# Nanobody interface with a Chitinophagaceae proteic killer suppression protein

The target is the proteic killer suppression protein from Chitinophagaceae: MEIVFKNQELEDIFRTGKETGKPRYGQVIVKAFVKTVIILKRAPNTMLLTKLRSLHFEALKHDLKGYHSVRVNDQYRLVFKVVKKGLKVRIMVETIEIYSLEDYH

The starting binder is a nanobody (VHH) of 119 residues: QLQLVETGGGLVKPGGSLRLSCVVSGFPVGIQNWAWVRQAPGKELEWVSSINGLRGTTYYEDSVKGRFTISTDNAKNTLYLQMSSLKPEDTAVYYCARAYGPRGNFEYWGQGTQVTVSS

Predicted structure:
């Protein structure tokens, strides 16, 4: 799927593999985040994500329509919006808009 | 760009109530972790309360537990701190902040709003 970052900090972490400035997540979480984004990038659609049970792919509450999360590890979830766009007639392409990496506890 | 604006402070008598508001711009309030922190005159910043936006879990500093309630409103993109049974010790400038940890690692706070609890 196409990946678009709505969060510049996370885009920089994904591009470089490292945090800039003060550490917020630590290198273990950063590596897990990068791996998770790569899984989303390689997946053809969100249907595949529902089959990857370790991801715990979940829709957020109704008042956050279109927002979803996946497990990065036991502590953190990656929050993103799924945006559908038509590239061809009868074919919908899903874009992942990445918003935040949040402590789930 | 993430922006936070605190409002709702004021002068109140002991035992009174106030609701602080933190209007969030640039990001949905319901998908992040937030905190209220405060600074009393001549003291360091003190953590007051945190909320996990995804799970809805709330955390409170011991001296405010049972008196303060943190919440969010996704429709207004606003974070709240409902304060009741206010004490003179609660007198401070209150700030809202993006939380990267439950009790620390805060960033992107606003100007603050003054709460004064006095007889």
């Amino acid at each position: 799927m196409e990946i678009v970052f709505k969060n510049q900090e996370l885009e920089d972490i994904f591009r470089t593999g490292k945090e800039t400035g003060k550490p917020r997540y630590g290198q273990v979480i950063v590596k897990a985040f990068v791996k998770t984004v790569i899984i989303l990038k390689r997946a053809p659609n969100t249907m595949l994500l529902t089959k990857l049970r370790s991801l715990h792919f979940e829709a957020l509450k109704h008042d956050l329509k279109g927002y979803h999360s996946v497990r990065v590890n036991d502590q953190y979830r990656l929050v993103f919006k799924v945006v559908k766009k038509g590239l061809k007639v009868r074919i919908m392409v899903e874009t992942i808009e990445i918003y935040s990496l949040e402590d789930y506890h | 760009q993430l922006q936070l604006v605190e409002t709702g402070g004021g002068l109140v008598k002991p035992g009174g109530s106030l609701r602080l508001s933190c209007v969030v711009s640039g990001f949905p309030v319901g998908i992040q972790n937030w905190a209220w922190v405060r600074q009393a005159p001549g003291k360091e910043l003190e953590w007051v309360s945190s909320i996990n936006g995804l799970r809805g879990t709330t955390y409170y500093e011991d001296s405010v537990k049972g008196r303060f309630t943190i919440s969010t409103d996704n429709a207004k993109n606003t974070l709240y701190l409902q304060m009741s049974s206010l004490k003179p010790e609660d007198t401070a400038v209150y700030y809202c902040a993006r939380a990267y940890g439950p009790r620390g690692n805060f960033e992107y706070w606003g100007q603050g709003t003054q709460v004064t609890v006095s007889s």

Numbering runs sequentially along each chain and follows no antibody scheme. The site spans a set of target strands and neighbouring loops. It includes a hydrophobic patch (L60, L64, Y67, V79 and Y99), the C-terminal stretch from S100 to H105 with its acidic E102 and D103, and a loop carrying R24 and Y25. In the starting design, the binder's CDR1 and CDR2 loops cover the patch and the C-terminal stretch, while CDR3 reaches target E102 and the R24 loop.

All structures and outcomes here are computed predictions, and none has been tested by experiment. Each candidate is made from the best design so far, called the template, and is compared with it.

## CDR1 and CDR2 along the target's C-terminus and hydrophobic patch

Binding after N52R, L54R and P102F together is predicted to be much weaker. In the template, binder N52 hydrogen bonds to the backbone of target D103, and binder L54 rests against target L60, V79 and Y104. P102, in CDR3, only grazes target D103. The candidate cannot be placed reliably on the target, so its contacts are unknown. Long, charged arginines plausibly suit this partly hydrophobic surface poorly, but the loss cannot be assigned to any one mutation.

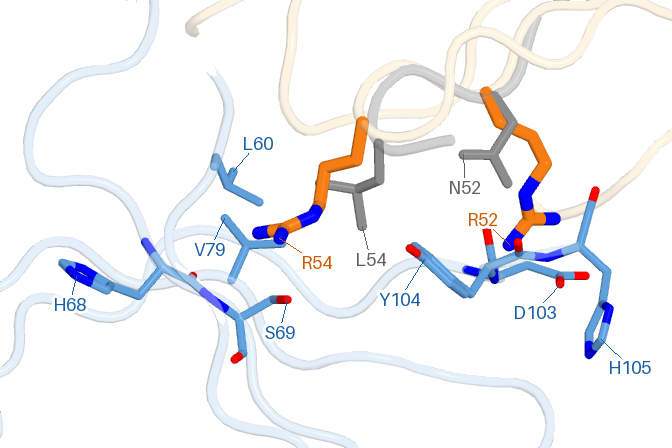
L54R and N52R are overlaid on the template's pose near target L60, V79, D103 and Y104, with old side chains in gray, new ones in orange and target residues in blue. The close-ups each come from a single predicted structure, whose polar contacts are dashed; the text goes by what most predictions agree on, which may be fewer bonds.

Carrying N33F in CDR1, the binder is predicted to be severely impaired in binding relative to the template. Binder N33 hydrogen bonds through its backbone to target E102 and through its side chain to the backbone of target D103. Phenylalanine cannot make the side-chain bond, and its rigid ring may be hard to fit beside this polar stretch. No dependable pose emerges to confirm that reading.

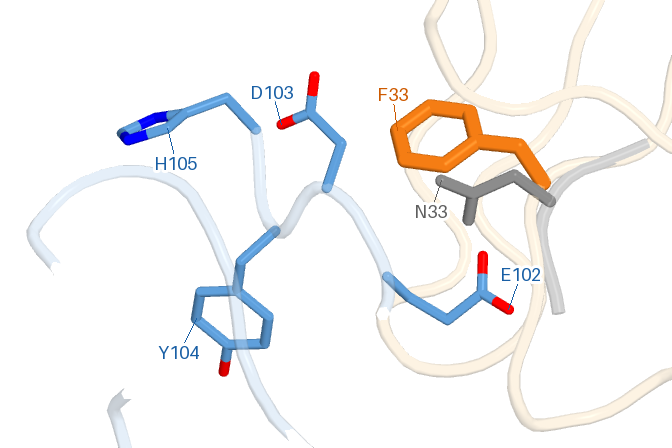
N33F is overlaid on the template's pose beside target E102, D103, Y104 and H105.

G30R, also in CDR1, is likely detrimental to binding, according to the prediction. Binder G30 makes only glancing contact with target L64, and the arginine candidate has no well-defined placement. Glycine takes little room and allows backbone shapes that other residues resist, so the loop may depend on either property. The starting design remains the template.

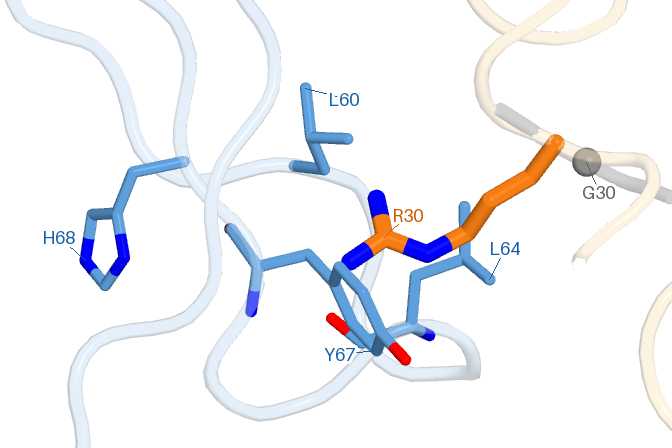
G30R is overlaid on the template's pose near target L60, L64, Y67 and H68.

## CDR3 at the target's R24 loop, and the flanks of the site

The next mutation is E107A in CDR3, and predicted affinity for the target improves. Binder E107 forms a salt bridge with target R24, which the alanine hardly reaches. Other parts of CDR3 gain contacts, however: binder Y100 now lies against target E9 and hydrogen bonds to it, and binder N105 bonds to the backbone of target R24. Removing the glutamate may let the loops settle into a closer fit that is worth more than the salt bridge. E107A is carried forward.

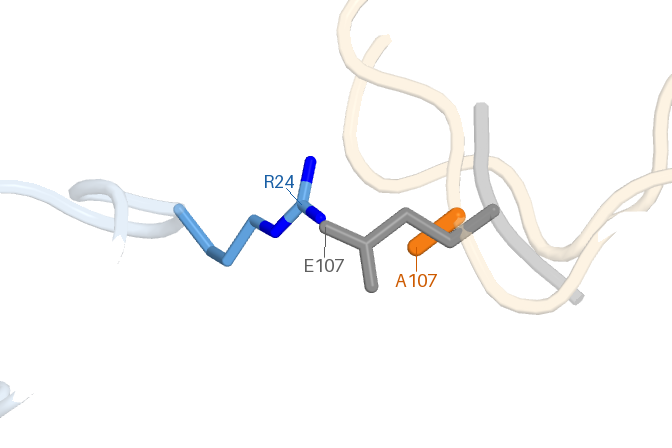
E107A is shown with target R24.

The candidate combining Q32L, L54I and F106Y behaves as an improved binder in the prediction. In CDR1, Q32 lies against target E102, whereas L32 only brushes target S100 and E102. In CDR2, I54 keeps the leucine's contacts with target L60 and E102 but loses those with V79 and Y104. In CDR3, Y106 makes the same backbone hydrogen bond to target R24 that F106 makes in the template. These contacts do not explain the gain, and no single mutation can be credited. All three enter the template.

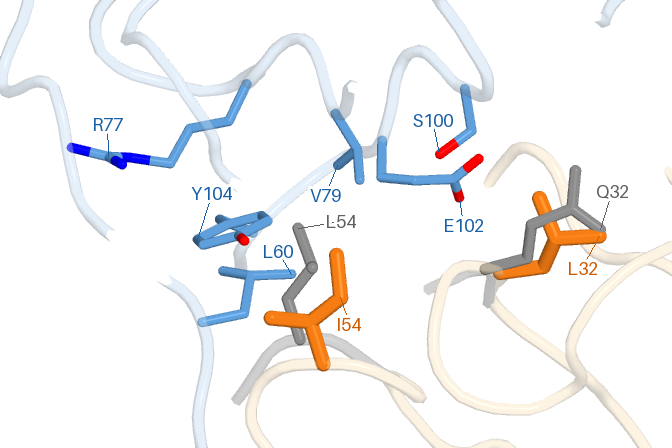
L54I and Q32L are shown with target L60, V79, S100, E102 and Y104.

Modelled binding strength for the R55K candidate seems about level with the template. R55, in CDR2, leans on target Y104 and hydrogen bonds to its backbone. Lysine loses the bond but still lies against Y104, which suggests that a long, basic side chain is adequate here and the bond adds little. The template keeps R55.

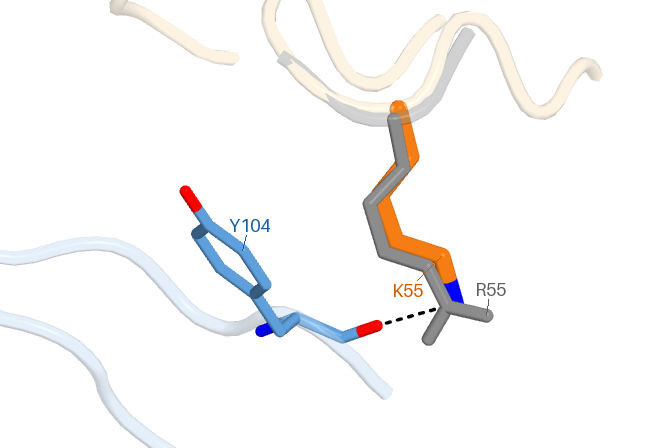
R55K is shown with target Y104.

## In and around the hydrophobic patch

Binding after F27E in CDR1 is predicted to be far weaker. The ring of binder F27 sits against target N7 and Y99, while the glutamate makes only marginal contact with target K6 and Y99. Further along the loop, binder N33 loses its backbone hydrogen bond to target E102. The ring probably both covers the target's tyrosine and steadies CDR1, jobs for which a smaller, charged side chain is poorly suited.

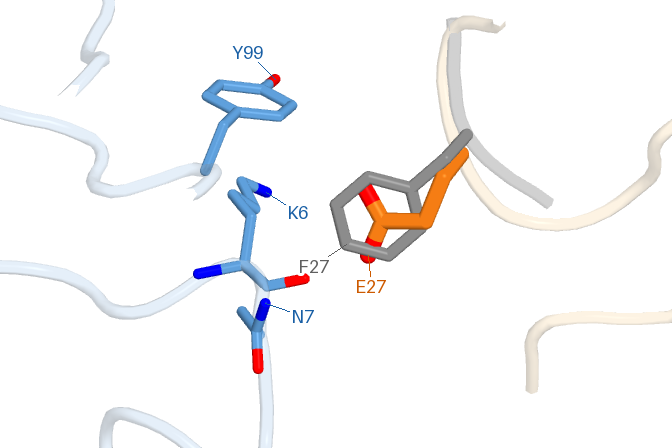
F27E is shown with target K6, N7 and Y99.

Carrying L32Y, the binder is expected to bind less well than the template. Binder L32 has only light contact with target S100 and E102. The tyrosine presses against target S100 and hydrogen bonds to the backbone of target Y99. Elsewhere, binder R98 gains a salt bridge with target E9 and a hydrogen bond to target Y25, while framework residue N74 loses its hydrogen bond to target D63. The larger ring may shift how the binder sits, though the contacts do not clearly account for the decline. New contacts alone are no guarantee of a better design.

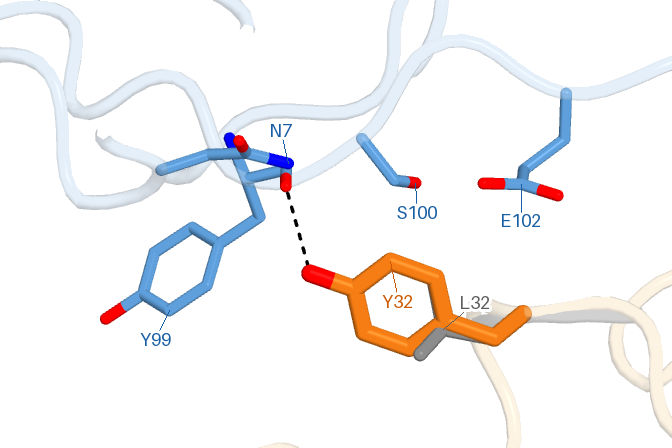
L32Y is shown with target N7, Y99, S100 and E102.

I54L, which restores the starting residue in CDR2, is predicted to benefit binding. Isoleucine touches target L60 and E102, and leucine extends that contact to target V79 and Y104. Binder N105 also gains a hydrogen bond to the backbone of target P23. The two side chains are the same size, but leucine branches further from the backbone, which appears to fit this surface better. This suggests that the earlier triple mutation owes its gain to Q32L, F106Y or both. The new template keeps those two and E107A, with leucine back at position 54.

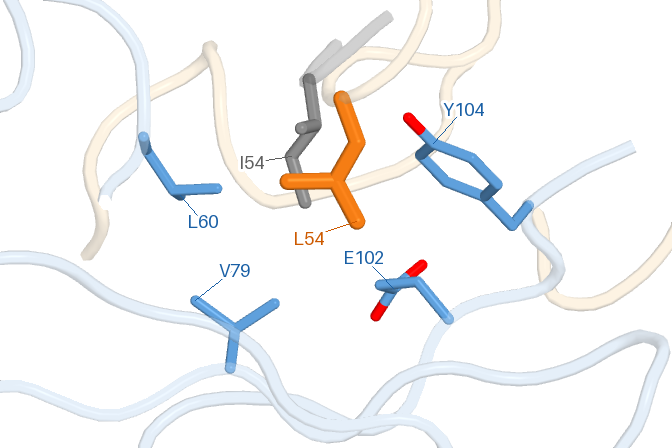
I54L is shown with target L60, V79, E102 and Y104.

## CDR3 and CDR1, from the R24 loop to the target's strands

With N105E in CDR3, computed affinity for the target worsens. Binder N105 lies against target R24 and hydrogen bonds to it, as well as to the backbone of target P23 and R24. Glutamate exchanges this network for a salt bridge with target K22. Binder Y100 gains a hydrogen bond to target R24, but binder Y106 loses its backbone bond to that residue. An amide can donate hydrogen bonds to backbone carbonyls and a carboxylate cannot, which may be why the neutral residue does better even beside a basic loop.

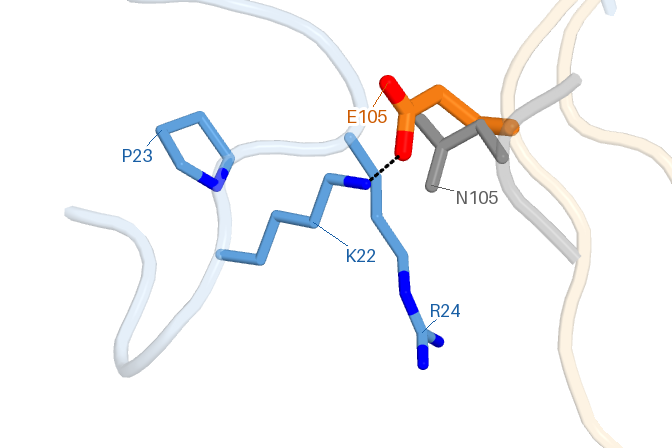
N105E is shown with target K22, P23 and R24.

The I31F candidate is modelled as a severely compromised binder. I31, in CDR1, sits among target L64, Y67, V79 and Y99, and its backbone hydrogen bonds to target S100. Phenylalanine keeps all of these partners, so the differences lie around it. Binder P28 loses contact with target Y67, binder L54 with target L60, and binder N105 with the backbone of target P23. New hydrogen bonds link binder R98 to target Y25 and the backbone of binder Y100 to target Y76. A likely reading is that the ring is too bulky for the patch and displaces the surrounding loops.

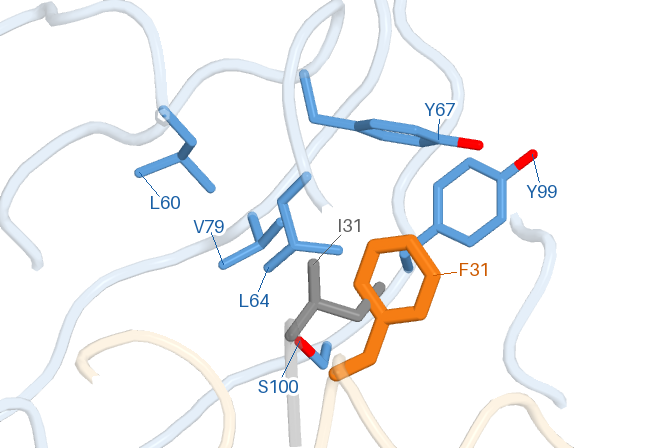
I31F is shown with target L60, L64, Y67, V79, Y99 and S100.

## The target's acidic pair, E102 and D103, and its surroundings

Predicted binding strength for the R98S candidate is far lower than for the template. R98, at the base of CDR3, forms a salt bridge with target E102. Serine has neither the charge nor the reach to replace it, and the candidate finds no reliable position on the target. Loss of the salt bridge is a plausible cause, although the arginine may also support the shape of CDR3.

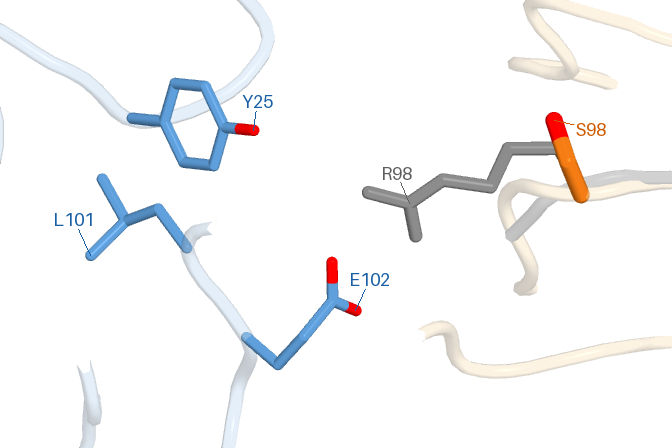
R98S is overlaid on the template's pose near target Y25, L101 and E102.

Binding after N33E is predicted to be weaker. The hydrogen bonds from binder N33 to target E102 and D103 disappear, and the new carboxylate sits close to that of E102, where repulsion is likely. Binder L54 also loses contact with target E102, and binder Y59 loses its bond to the backbone of target H105. Binder P28 shifts from target Y67 to Y99 and binder R55 gains contact with target H105, apparently without making up the loss.

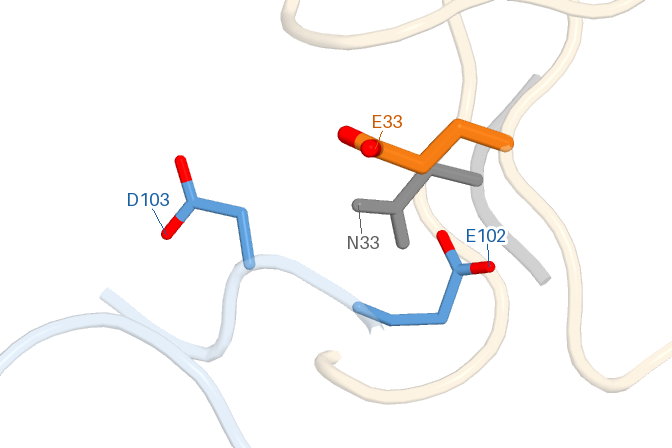
N33E is shown with target E102 and D103.

Carrying N33K, the binder is essentially unchanged in predicted binding. Lysine keeps the backbone hydrogen bond to target E102 and replaces the bond to the backbone of target D103 with a salt bridge to its side chain. Binder P28 gains contact with target Y99, and binder R55 bonds to the backbone of target Y104. Against that, binder L54 loses target E102, and binder N105 loses part of its hold on target R24. A flexible, positive side chain seems to suit this acidic spot better than glutamate or phenylalanine, but with no net gain the template keeps N33.

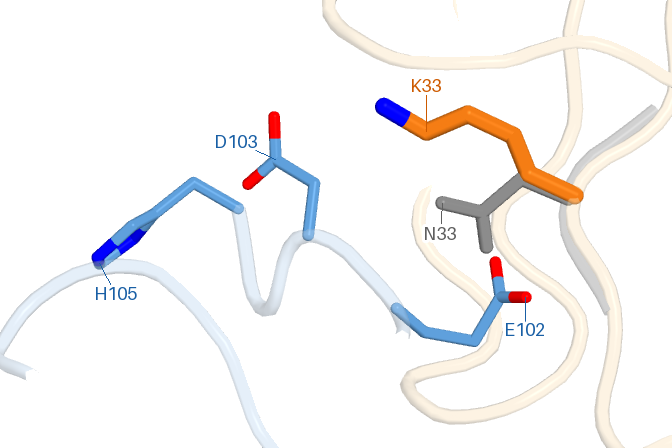
N33K is shown with target E102, D103 and H105.

The candidate with N33S, Y59R and Y100K behaves as a much poorer binder in the prediction. Binder S33 keeps the backbone bond to target E102 but lacks the bond to D103. In CDR2, R59 only skims target H105, whose backbone the tyrosine had bonded. In CDR3, Y100 lies against target E9, R24 and Y25 and hydrogen bonds to E9. Lysine there forms a salt bridge with target E9, but loses Y25 and brings a positive charge up against R24.

Binder R55 gains contact with target H105, while hydrogen bonds are lost from binder I31 to target S100 and from binder N105 to target P23 and R24. Charge repulsion and lost bonds may both contribute, and the effects of the three mutations cannot be separated.

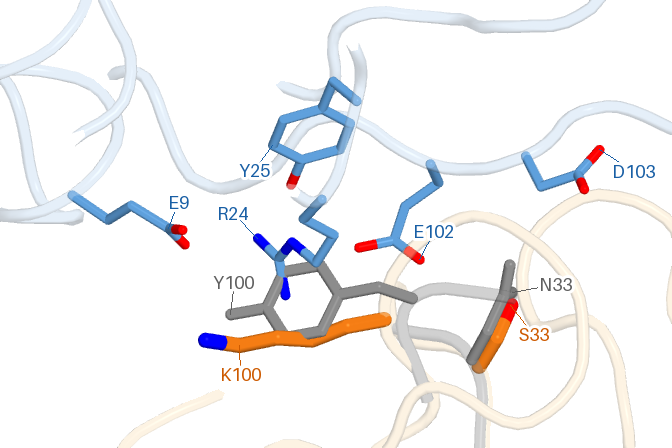
Y100K and N33S are shown with target E9, R24, Y25, E102 and D103.

R98I is expected to be highly detrimental to binding. Isoleucine cannot form the salt bridge that binder R98 makes with target E102, and the candidate's placement is too uncertain to describe. Since a small polar residue and a branched hydrophobic one both fare badly here, the position probably depends on arginine's charge and length.

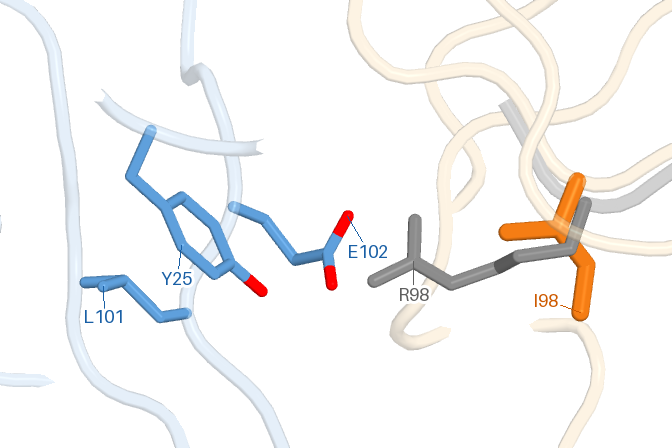
R98I is overlaid on the template's pose near target Y25, L101 and E102.

With L54M, Y59N and Y100D together, predicted affinity for the target worsens sharply. No trustworthy pose is available, so only the template's contacts can guide interpretation. Methionine changes the shape that binder L54 presents to target L60, V79, E102 and Y104. Asparagine may be too short to reach the backbone of target H105, and aspartate replaces the ring of binder Y100 with a negative charge that could repel target E9. Any of these could contribute, and the template stays as it is.

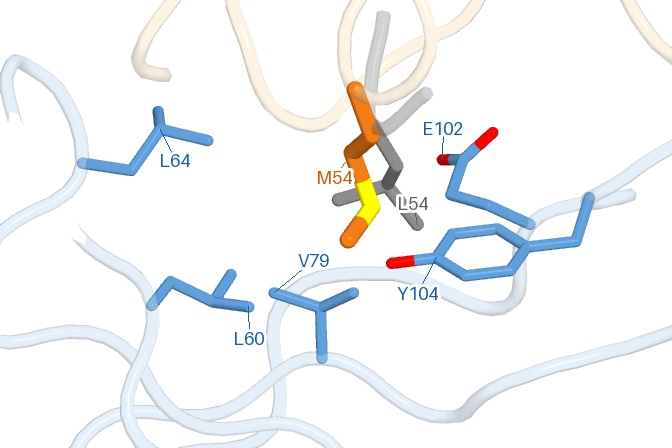
L54M is shown with target L60, L64, V79, E102 and Y104.

## The interface as a whole

The best design carries Q32L, F106Y and E107A. It is predicted to bind far better than the starting design, with moderate confidence in the modelled interface.

Its sequence is: QLQLVETGGGLVKPGGSLRLSCVVSGFPVGILNWAWVRQAPGKELEWVSSINGLRGTTYYEDSVKGRFTISTDNAKNTLYLQMSSLKPEDTAVYYCARAYGPRGNYAYWGQGTQVTVSS

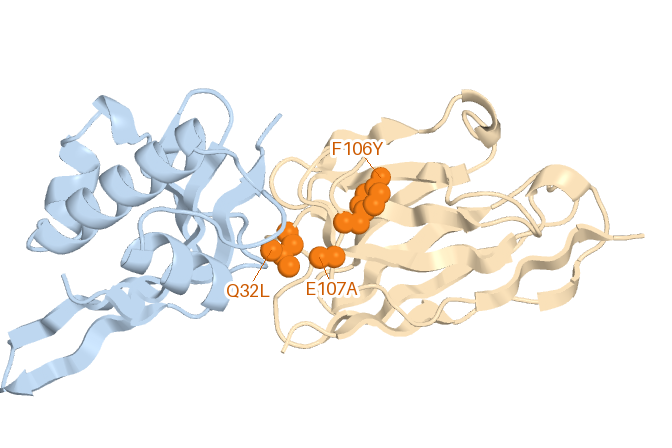
The final complex is shown with the target in pale blue, the binder in pale orange, and the side chains changed by Q32L, F106Y and E107A as orange spheres.

Over the target's hydrophobic patch, the predictions favor closely fitted nonpolar side chains on the binder: an aromatic ring at 27, isoleucine over phenylalanine at 31, and leucine over isoleucine at 54. Along the target's C-terminus, they favor binder R98 paired with target E102, and asparagine or lysine at binder position 33. Binder position 55 accepts arginine or lysine. Binder N52 and Y59 bond to the target's backbone, though neither is tested alone.

At the target's R24 loop, the predictions favor neutral CDR3 residues: asparagine at 105, alanine at 107 and probably tyrosine at 100, which is changed only in combinations. They argue against glutamate at binder positions 27, 33, 105 and 107, against aromatic rings at 31, 32 and 33, and against arginine in place of binder G30.